User: How can a binder cover a surface where greasy side chains lie among charged ones, without burying a charge that has no partner? My target is an HD domain-containing protein from Eubacteriales, and my binder is an 80-residue minibinder.

Target: MKDILNNLISEMIEYEKGNPRRVQHFLKVHAFAKIIAEQEGLDERTRDTLEIAAVLHDIGIKPSVKKYGSSAGNYQEIEGPPVARALLKKYNVSDEIMERVSFLIANHHTYGSIQAIDYQVLIEADFLVNIYEDSMKPSQIESIRDRLFKTKTGVHILETMFLSLED

Starting binder: MYFVMLEFFMTEEEGKELHRRLIEGGLDKKNAIILAAPSQFEEGLWRIRLVVLSEDEEEVKRLAEGYREYVERQLAEVKS

Co-folded model of the target and the binder:
């Protein structure tokens, strides 16, 4: 699994050629997802699925811009899963991982009825990165924490990074 | 809690005006958090995101659709 992830990261860097902001974004989401998943005690299969999903979650931006002239989230959720499936087939990942990664990509902008911890961790990791990249104000950050964050690890990281004074 | 994230793209000039209209309309004081930033993918474009939130899953979907229609109308007026 570690070798697969390193290869996927390398392929995603090539896929996002010329767009360092997109590359840095998925690397940061992956790092937060990994930390949260490990400290929350998620099992190995769940962590593997989540780390792959984190690296690939924005893979739909490029085809969305090509087809629609826009990378809006609903287009990404439609266009991302097929590209992710094609990429992952090269690495012979299990059908279960393939289906779960596709699901997570398809729903990462629509937090719905899913109660699964991997989905929750991906959402929290993505928001931790978005808070900084979108320059969210403290009141917005507090609202996101209070309304969307559920894991102790995710809340702690959010508060430490964004709601605490520098020592 | 449930959310739907809406995204809209326009020029920087259009985005600043749209953001102003959405704030004046009180959209940020209800079931949405409004985020505005330069687009990370398309240089010269501006991105406005709405994080639409509700404790009811069907309500968040209804609100998101209503907000999408509203924002699209406002953006069309800004572009005209």
């Amino acid at each position: 699994m570690k070798d697969i992830l390193n290869n996927l990261i390398s392929e995603m860097i090539e896929y996002e050629k010329g767009n360092p902001r997109r590359v840095q974004h998925f690397l940061k989401v992956h790092a937060f997802a990994k930390i949260i998943a490990e400290q929350e005690g998620l099992d190995e299969r769940t962590r593997d699925t989540l780390e792959i999903a984190a690296v690939l979650h924005d893979i739909g931006i490029k085809p969305s811009v090509k087809k629609y002239g826009s990378s809006a989230g609903n287009y990404q959720e439609i266009e991302g899963p097929p590209v992710a499936r094609a990429l992952l087939k090269k690495y012979n990942v299990s059908d279960e991982i393939m289906e779960r990664v596709s699901f997570l990509i398809a729903n990462h902008h629509t937090y719905g009825s899913i109660q699964a911890i991997d989905y929750q961790v991906l959402i929290e990791a993505d928001f931790l990165v978005n808070i900084y990249e979108d320059s969210m104000k403290p009141s917005q950050i507090e609202s996101i924490r209070d309304r969307l964050f559920k894991t102790k690890t995710g809340v702690h990281i959010l508060e430490t990074m964004f709601l605490s004074l520098e020592d | 809690m449930y959310f739907v994230m809406l995204e809209f793209f326009m020029t920087e000039e259009e985005g600043k005006e749209l953001h102003r209209r959405l704030i004046e309309g009180g959209l940020d004081k209800k079931n949405a958090i409004i985020l505005a930033a330069p687009s990370q993918f398309e240089e010269g474009l501006w991105r406005i995101r709405l994080v639409v939130l509700s404790e009811d899953e069907e309500e968040v979907k209804r609100l998101a659709e209503g907000y999408r229609e509203y924002v699209e109308r406002q953006l069309a007026e800004v572009k005209s």

Expert: It has to match each patch separately. All structures and binding changes here are computed predictions, not laboratory measurements.

The binder's first strand makes backbone hydrogen bonds with the target loop carrying His109 and Tyr111. Binder Phe3, Val51 and Leu53 cover a hydrophobic patch around target Phe127 and Leu148, while binder Arg47 and Arg49 pair with target Asp134. Each design is made from the best so far, called the template.

User: True or false: L53Q/E57D would boost affinity.

Expert: False; predicted affinity falls sharply. Binder Leu53, on strand 4, rests against target Arg147 and Leu148, whereas Glu57, on the binder's second helix, only grazes the target. Losing a hydrophobic contact is a plausible cause, but the variant cannot be placed reliably, so its contacts are unknown.

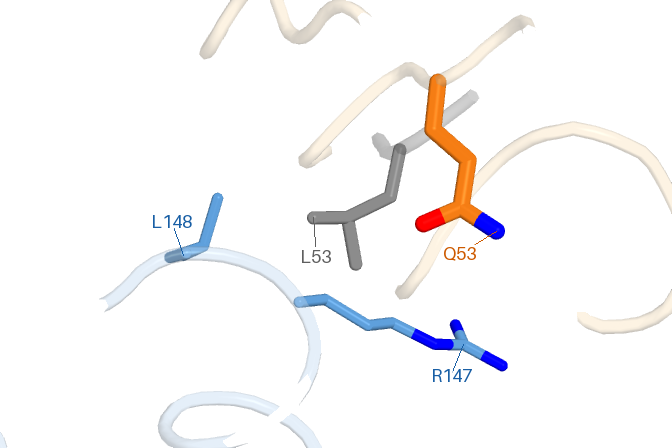
L53Q beside target Arg147 and Leu148, with the old side chain gray, the new one orange and target residues blue. In every panel, a dashed line is a polar contact in that particular model; a bond that most other predictions lack is treated as absent in the text.

User: Is E7K/F9Y better, worse or the same?

Expert: About the same, as predicted, so the template stays. On the binder's first strand, Lys7 hydrogen-bonds to target Gly73 and Gln76, which glutamate hardly reached. Binder Tyr9 keeps phenylalanine's contact with target Ser71 and adds a hydrogen bond. Such bonds may only repay the cost of displacing water.

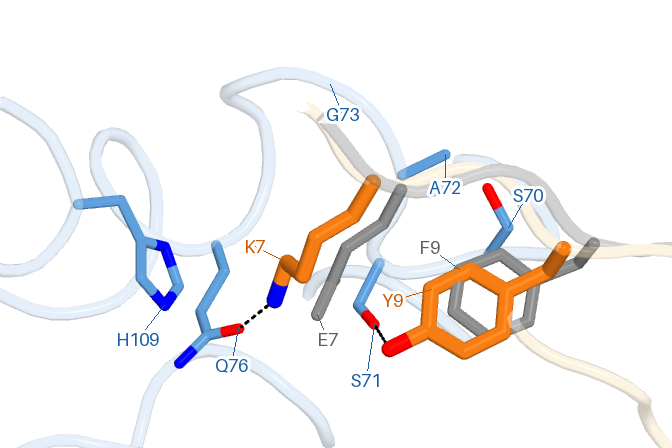
E7K/F9Y with target Ser71, Ala72, Gly73 and Gln76.

User: How does F3L/V4A/L53E alter recognition of the target?

Expert: Predicted recognition worsens, and the binder shifts. Its Leu3 lacks phenylalanine's contacts with target His109, Ile123 and Phe127, while position 4 remains peripheral. Binder Glu53 gains a salt bridge to target Arg147, apparently too little to offset the thinner hydrophobic cover.

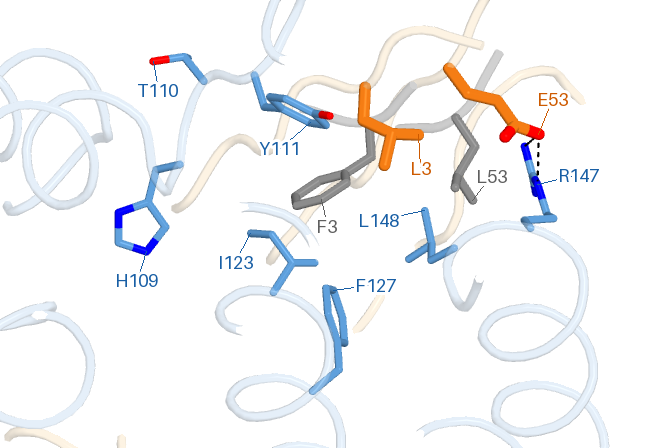
F3L/L53E with target Ile123, Phe127, Arg147 and Leu148.

User: Judge M5K/L53I: does binding drop?

Expert: No, predicted binding climbs, and this becomes the template. Binder Lys5 keeps methionine's contacts with target His109 and Phe127, adding a salt bridge to Asp126 and a hydrogen bond to Asn130. Lysine offers both a greasy stem and a charged tip. Binder Ile53 touches the same residues as leucine did, but either edit could contribute.

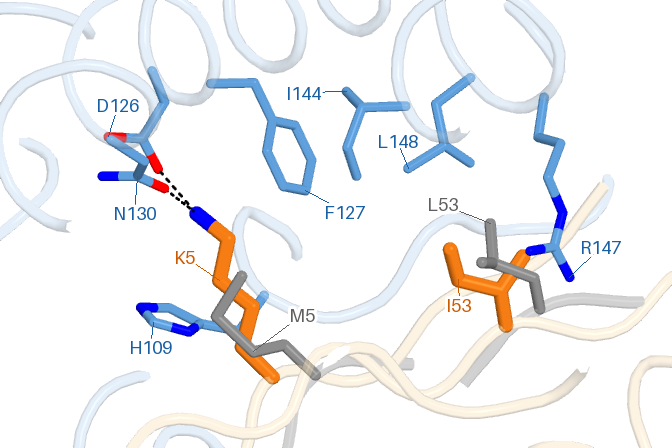
M5K/L53I with target Asp126, Phe127, Asn130 and Leu148.

User: Indicate whether E7D/A37N/I53F raises, lowers or preserves binding.

Expert: It raises predicted binding, and all three edits carry forward. Binder Asp7 meets target Ala72. In a binder loop, Asn37 hydrogen-bonds to the backbone of target Asp134, which alanine only brushed. Binder Phe53 extends its reach to target Ile144. Their separate effects are unresolved here.

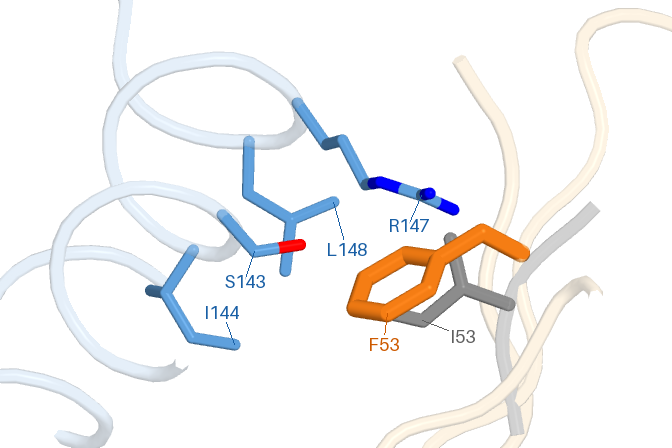
I53F with target Ile144, Arg147 and Leu148.

User: Does D7E/N37S/F53L outperform the template?

Expert: No, it is predicted to underperform. Binder Glu7 loosens the contact with target Ala72, the shorter Ser37 loses the bond to target Asp134, and Leu53 falls short of target Ile144. Any of these could matter.

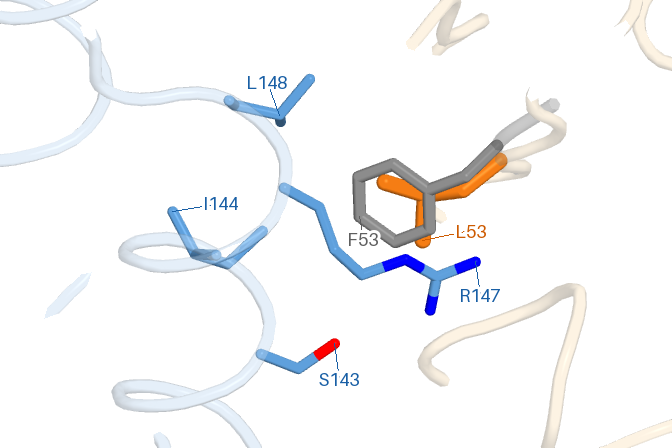
F53L with target Ile144, Arg147 and Leu148.

User: True or false: I33V/N37S would boost affinity.

Expert: False; expected affinity goes down. On binder strand 2, the smaller Val33 keeps target Gln140 but loses Ile144. Binder Ser37 again misses the backbone of target Asp134. Two setbacks sharing N37S suggest that asparagine is useful, though neither isolates it.

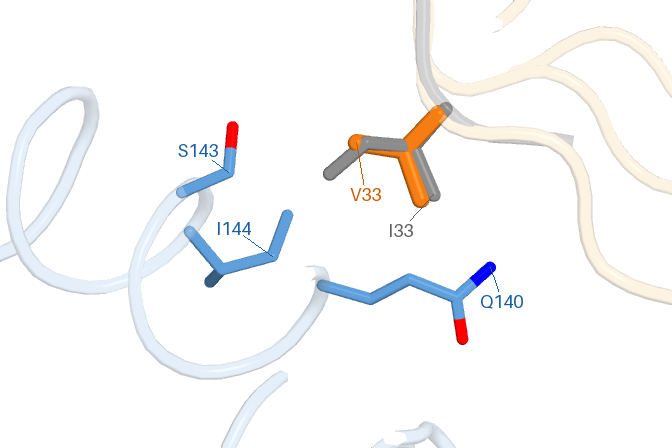
I33V with target Gln140 and Ile144.

User: Is F3N/I33L/E42S better, worse or the same?

Expert: Far worse, by prediction. Binder Asn3 retains only target Leu148 from phenylalanine's broad footprint, and the backbone bond to target Tyr111 disappears. Binder Leu33 loses target Gln140, and Ser42, on strand 3, gives up glutamate's contacts with target Val65 and Ser71. A small polar residue on the hydrophobic patch is a likely contributor.

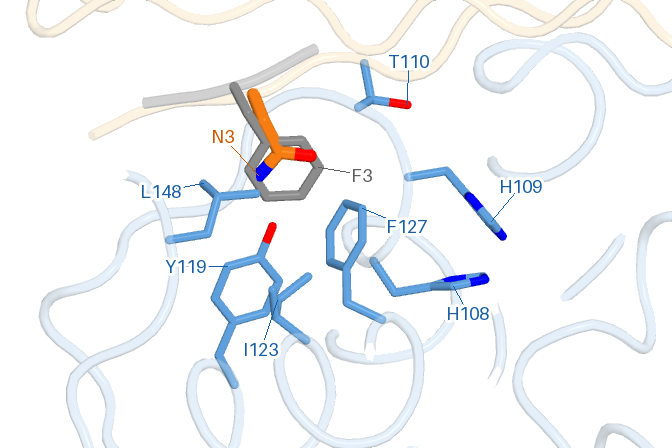
F3N with target His109, Ile123, Phe127 and Leu148.

User: How does F53I alter recognition?

Expert: Modelled recognition improves, giving a new template. Binder Ile53 holds target Arg147 and Leu148 but releases Ile144. The binder shifts, and its Asn31 backbone bonds to target Arg147. The compact branched side chain may allow better seating, which suggests that the earlier gain with I53F came from its companion edits.

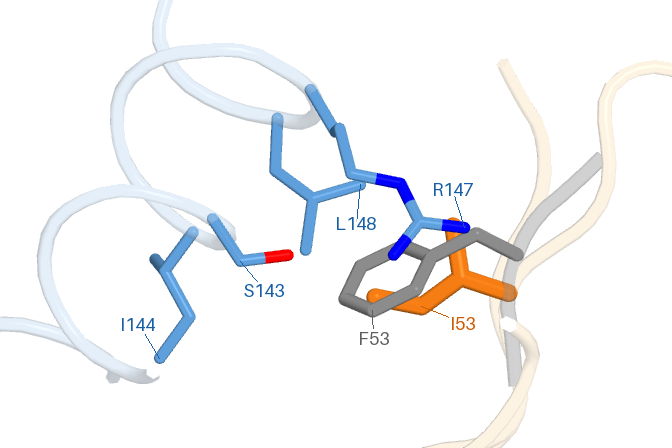
F53I with target Ile144, Arg147 and Leu148.

User: Judge D7Y/F41L: does binding drop?

Expert: No, computed binding climbs, and both edits join the template. Binder Tyr7 lies against target Gln76 and His109 and hydrogen-bonds to the latter, spanning a gap that aspartate scarcely crossed. On binder strand 3, Leu41 keeps target Arg22 but gives up Ile61. Contacts alone cannot divide the credit.

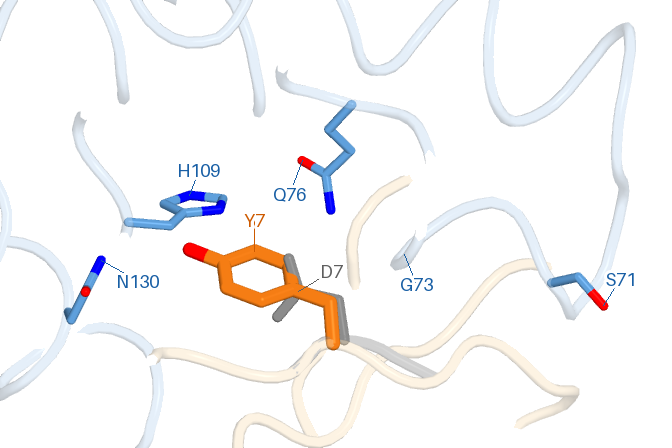
D7Y with target Gln76 and His109.

User: Does Y2V raise, lower or preserve binding?

Expert: It lowers predicted binding greatly. Binder Tyr2 only skims target Tyr111, Gly112 and Ser113, and valine actually makes closer contact, so the local picture doesn't explain the loss. The binder moves, however, and its Lys5 and Phe9 lose packing against target His109 and Ala72. Tyrosine may help position the first strand.

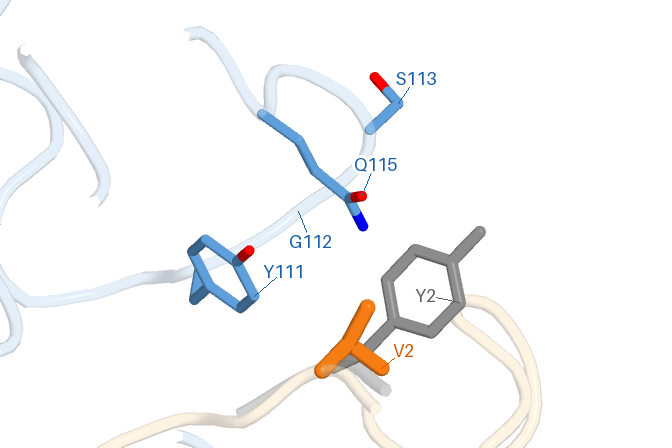
Y2V with target Tyr111, Gly112 and Ser113.

User: Does K5W/F9D/Q40E outperform the template?

Expert: No, it is predicted to fall far short. Binder Trp5 loses lysine's links to target Asp126 and Asn130, Asp9 leaves target Ala72 and Gly73, and Glu40 loses glutamine's hydrogen bond to target Arg21. The first strand's backbone bonds also slip along the target by one residue, to Thr110 and Gly112, perhaps a poorer alignment.

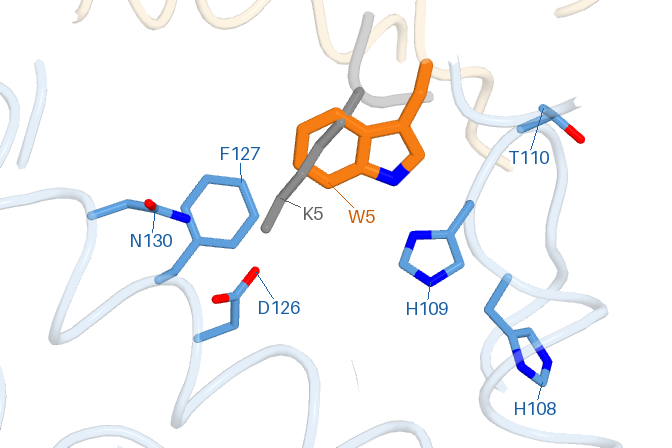
K5W with target His109, Thr110, Asp126 and Phe127.

User: True or false: K5V/Y7D would boost affinity.

Expert: False; predicted affinity stays about level, and the template is kept. Binder Val5 preserves the backbone bond to target His109 but loses Asp126, Phe127 and Asn130. Binder Asp7 trades tyrosine's contacts for a hydrogen bond to target Gln76. Lysine's salt bridge and tyrosine's ring thus seem dispensable, at least in this combination.

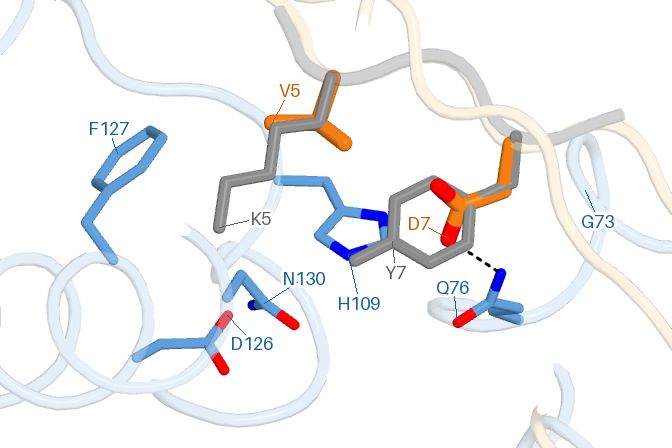
K5V/Y7D with target Gln76, His109 and Asp126.

User: Is K5W/R49S better, worse or the same?

Expert: The prediction is far worse. Binder Arg49, on strand 4, forms salt bridges with target Glu133 and Asp134, which serine cannot replace. Binder Trp5 reaches target Met136 but forfeits the bridge to Asp126. Removing two positive charges from an acidic region probably hurts, as may tryptophan's bulk.

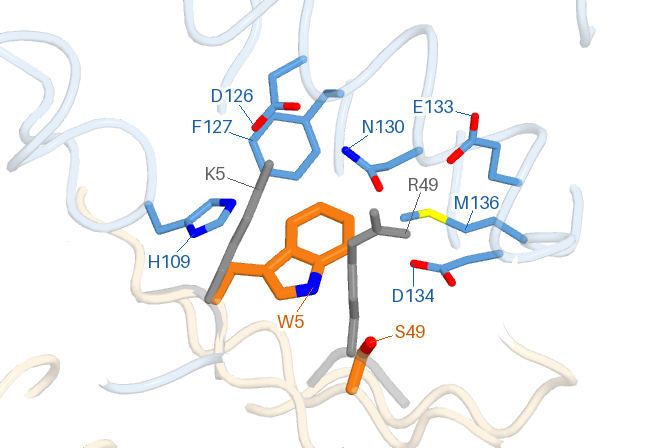
K5W/R49S with target Asp126, Glu133, Asp134 and Met136.

User: How does L41F alter recognition?

Expert: Predicted recognition worsens greatly. Binder Phe41 keeps target Arg22 and regains Ile61, yet binder Phe9 loses target Ala72 and binder Asn31 loses target Arg147. The ring may disturb the fit elsewhere. This lone reversal shows that leucine matters in this template, despite touching less.

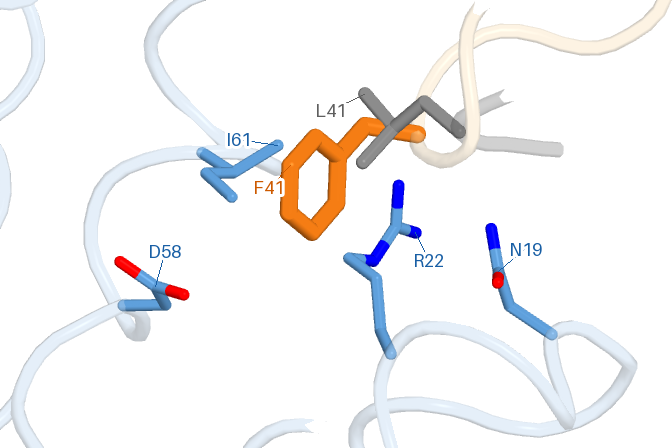
L41F with target Arg22 and Ile61.

User: Judge Q40Y/R49Y: does binding drop?

Expert: Yes, modelled binding drops steeply, and the binder repositions. Its Tyr40 loses the hydrogen bond to target Arg21. Its Tyr49 still touches target Asn130 and Asp134 and hydrogen-bonds to the former, but a neutral ring cannot supply arginine's salt bridges. Either loss could be responsible.

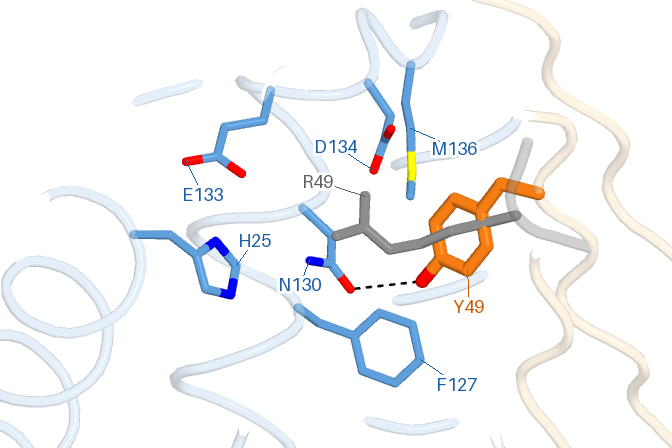
R49Y with target Asn130, Glu133 and Asp134.

User: Indicate whether L45W raises, lowers or preserves binding.

Expert: It roughly preserves predicted binding and is not carried forward. On binder strand 4, Trp45 keeps leucine's contact with target Val65 and adds Gly69. This spot seems to accept bulk without rewarding it.

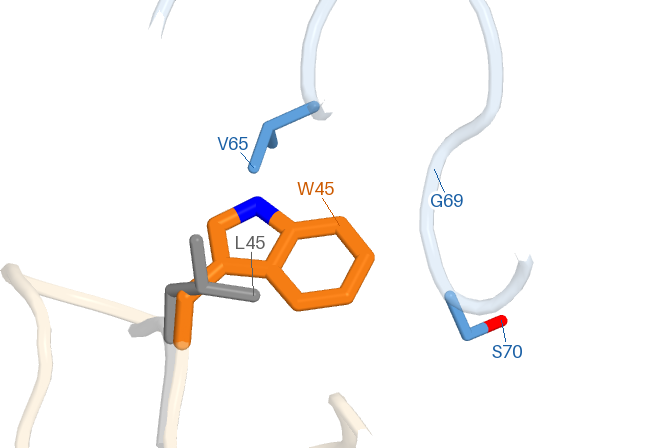
L45W with target Val65 and Gly69.

User: Does K5V/I34V outperform the template?

Expert: No, it underperforms badly in the prediction. Binder Val5 keeps only its backbone bond to target His109, while Val34, on strand 2, largely withdraws from target Gln140 and Ile144. The binder shifts, and its Phe3 loses target Phe127 and the backbone bond to Tyr111. Since K5V was tolerated alongside Y7D, suspicion falls on I34V or the combination.

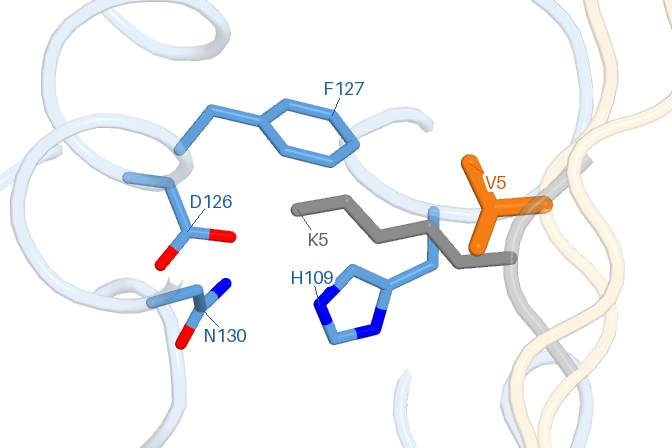
K5V with target His109, Asp126, Phe127 and Asn130.

User: Which design is best overall?

Expert: The template established by D7Y/F41L, which is predicted to bind far better than the start. It carries M5K/E7Y/A37N/F41L/L53I.

Its sequence: MYFVKLYFFMTEEEGKELHRRLIEGGLDKKNAIILANPSQLEEGLWRIRLVVISEDEEEVKRLAEGYREYVERQLAEVKS

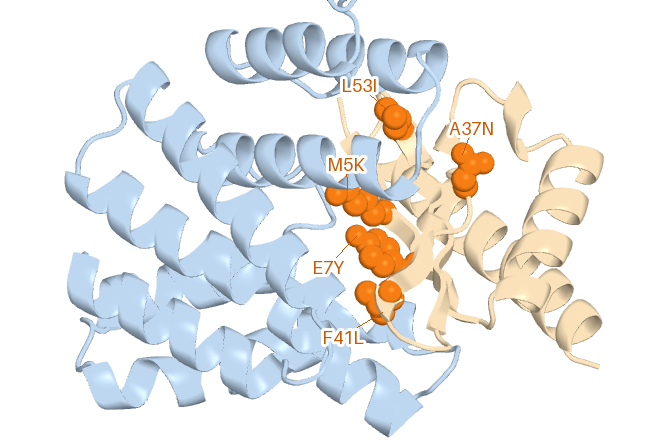
The final complex, with the target pale blue, the binder pale orange and side chains that differ from the start as orange spheres.

User: What does this target want from a binder?

Expert: The predictions favor a strand whose positions 3 and 5 pair with the backbone of target Tyr111 and His109. Beside it, they favor hydrophobic cover: aromatic Phe3 over target Ile123, Phe127 and Leu148, compact Ile53 against target Arg147 and Leu148, and probably Ile34 against target Gln140 and Ile144.

The acidic region appears to suit positive charges and hydrogen-bond donors, with binder Arg49 facing target Glu133 and Asp134, and binder Asn37 reaching the nearby backbone. That evidence comes from combined edits. Binder Lys5 and Tyr7 fit well but can be replaced together.

Single edits argue against phenylalanine at binder positions 41 and 53, where leucine and isoleucine respectively do better, and against valine in place of Tyr2. Combined edits caution against shrinking binder Phe3, making position 53 polar, putting tryptophan at 5 or removing Arg49. Extra contact alone is a poor guide, because the predictions seem to favor side chains that let the whole sheet sit well.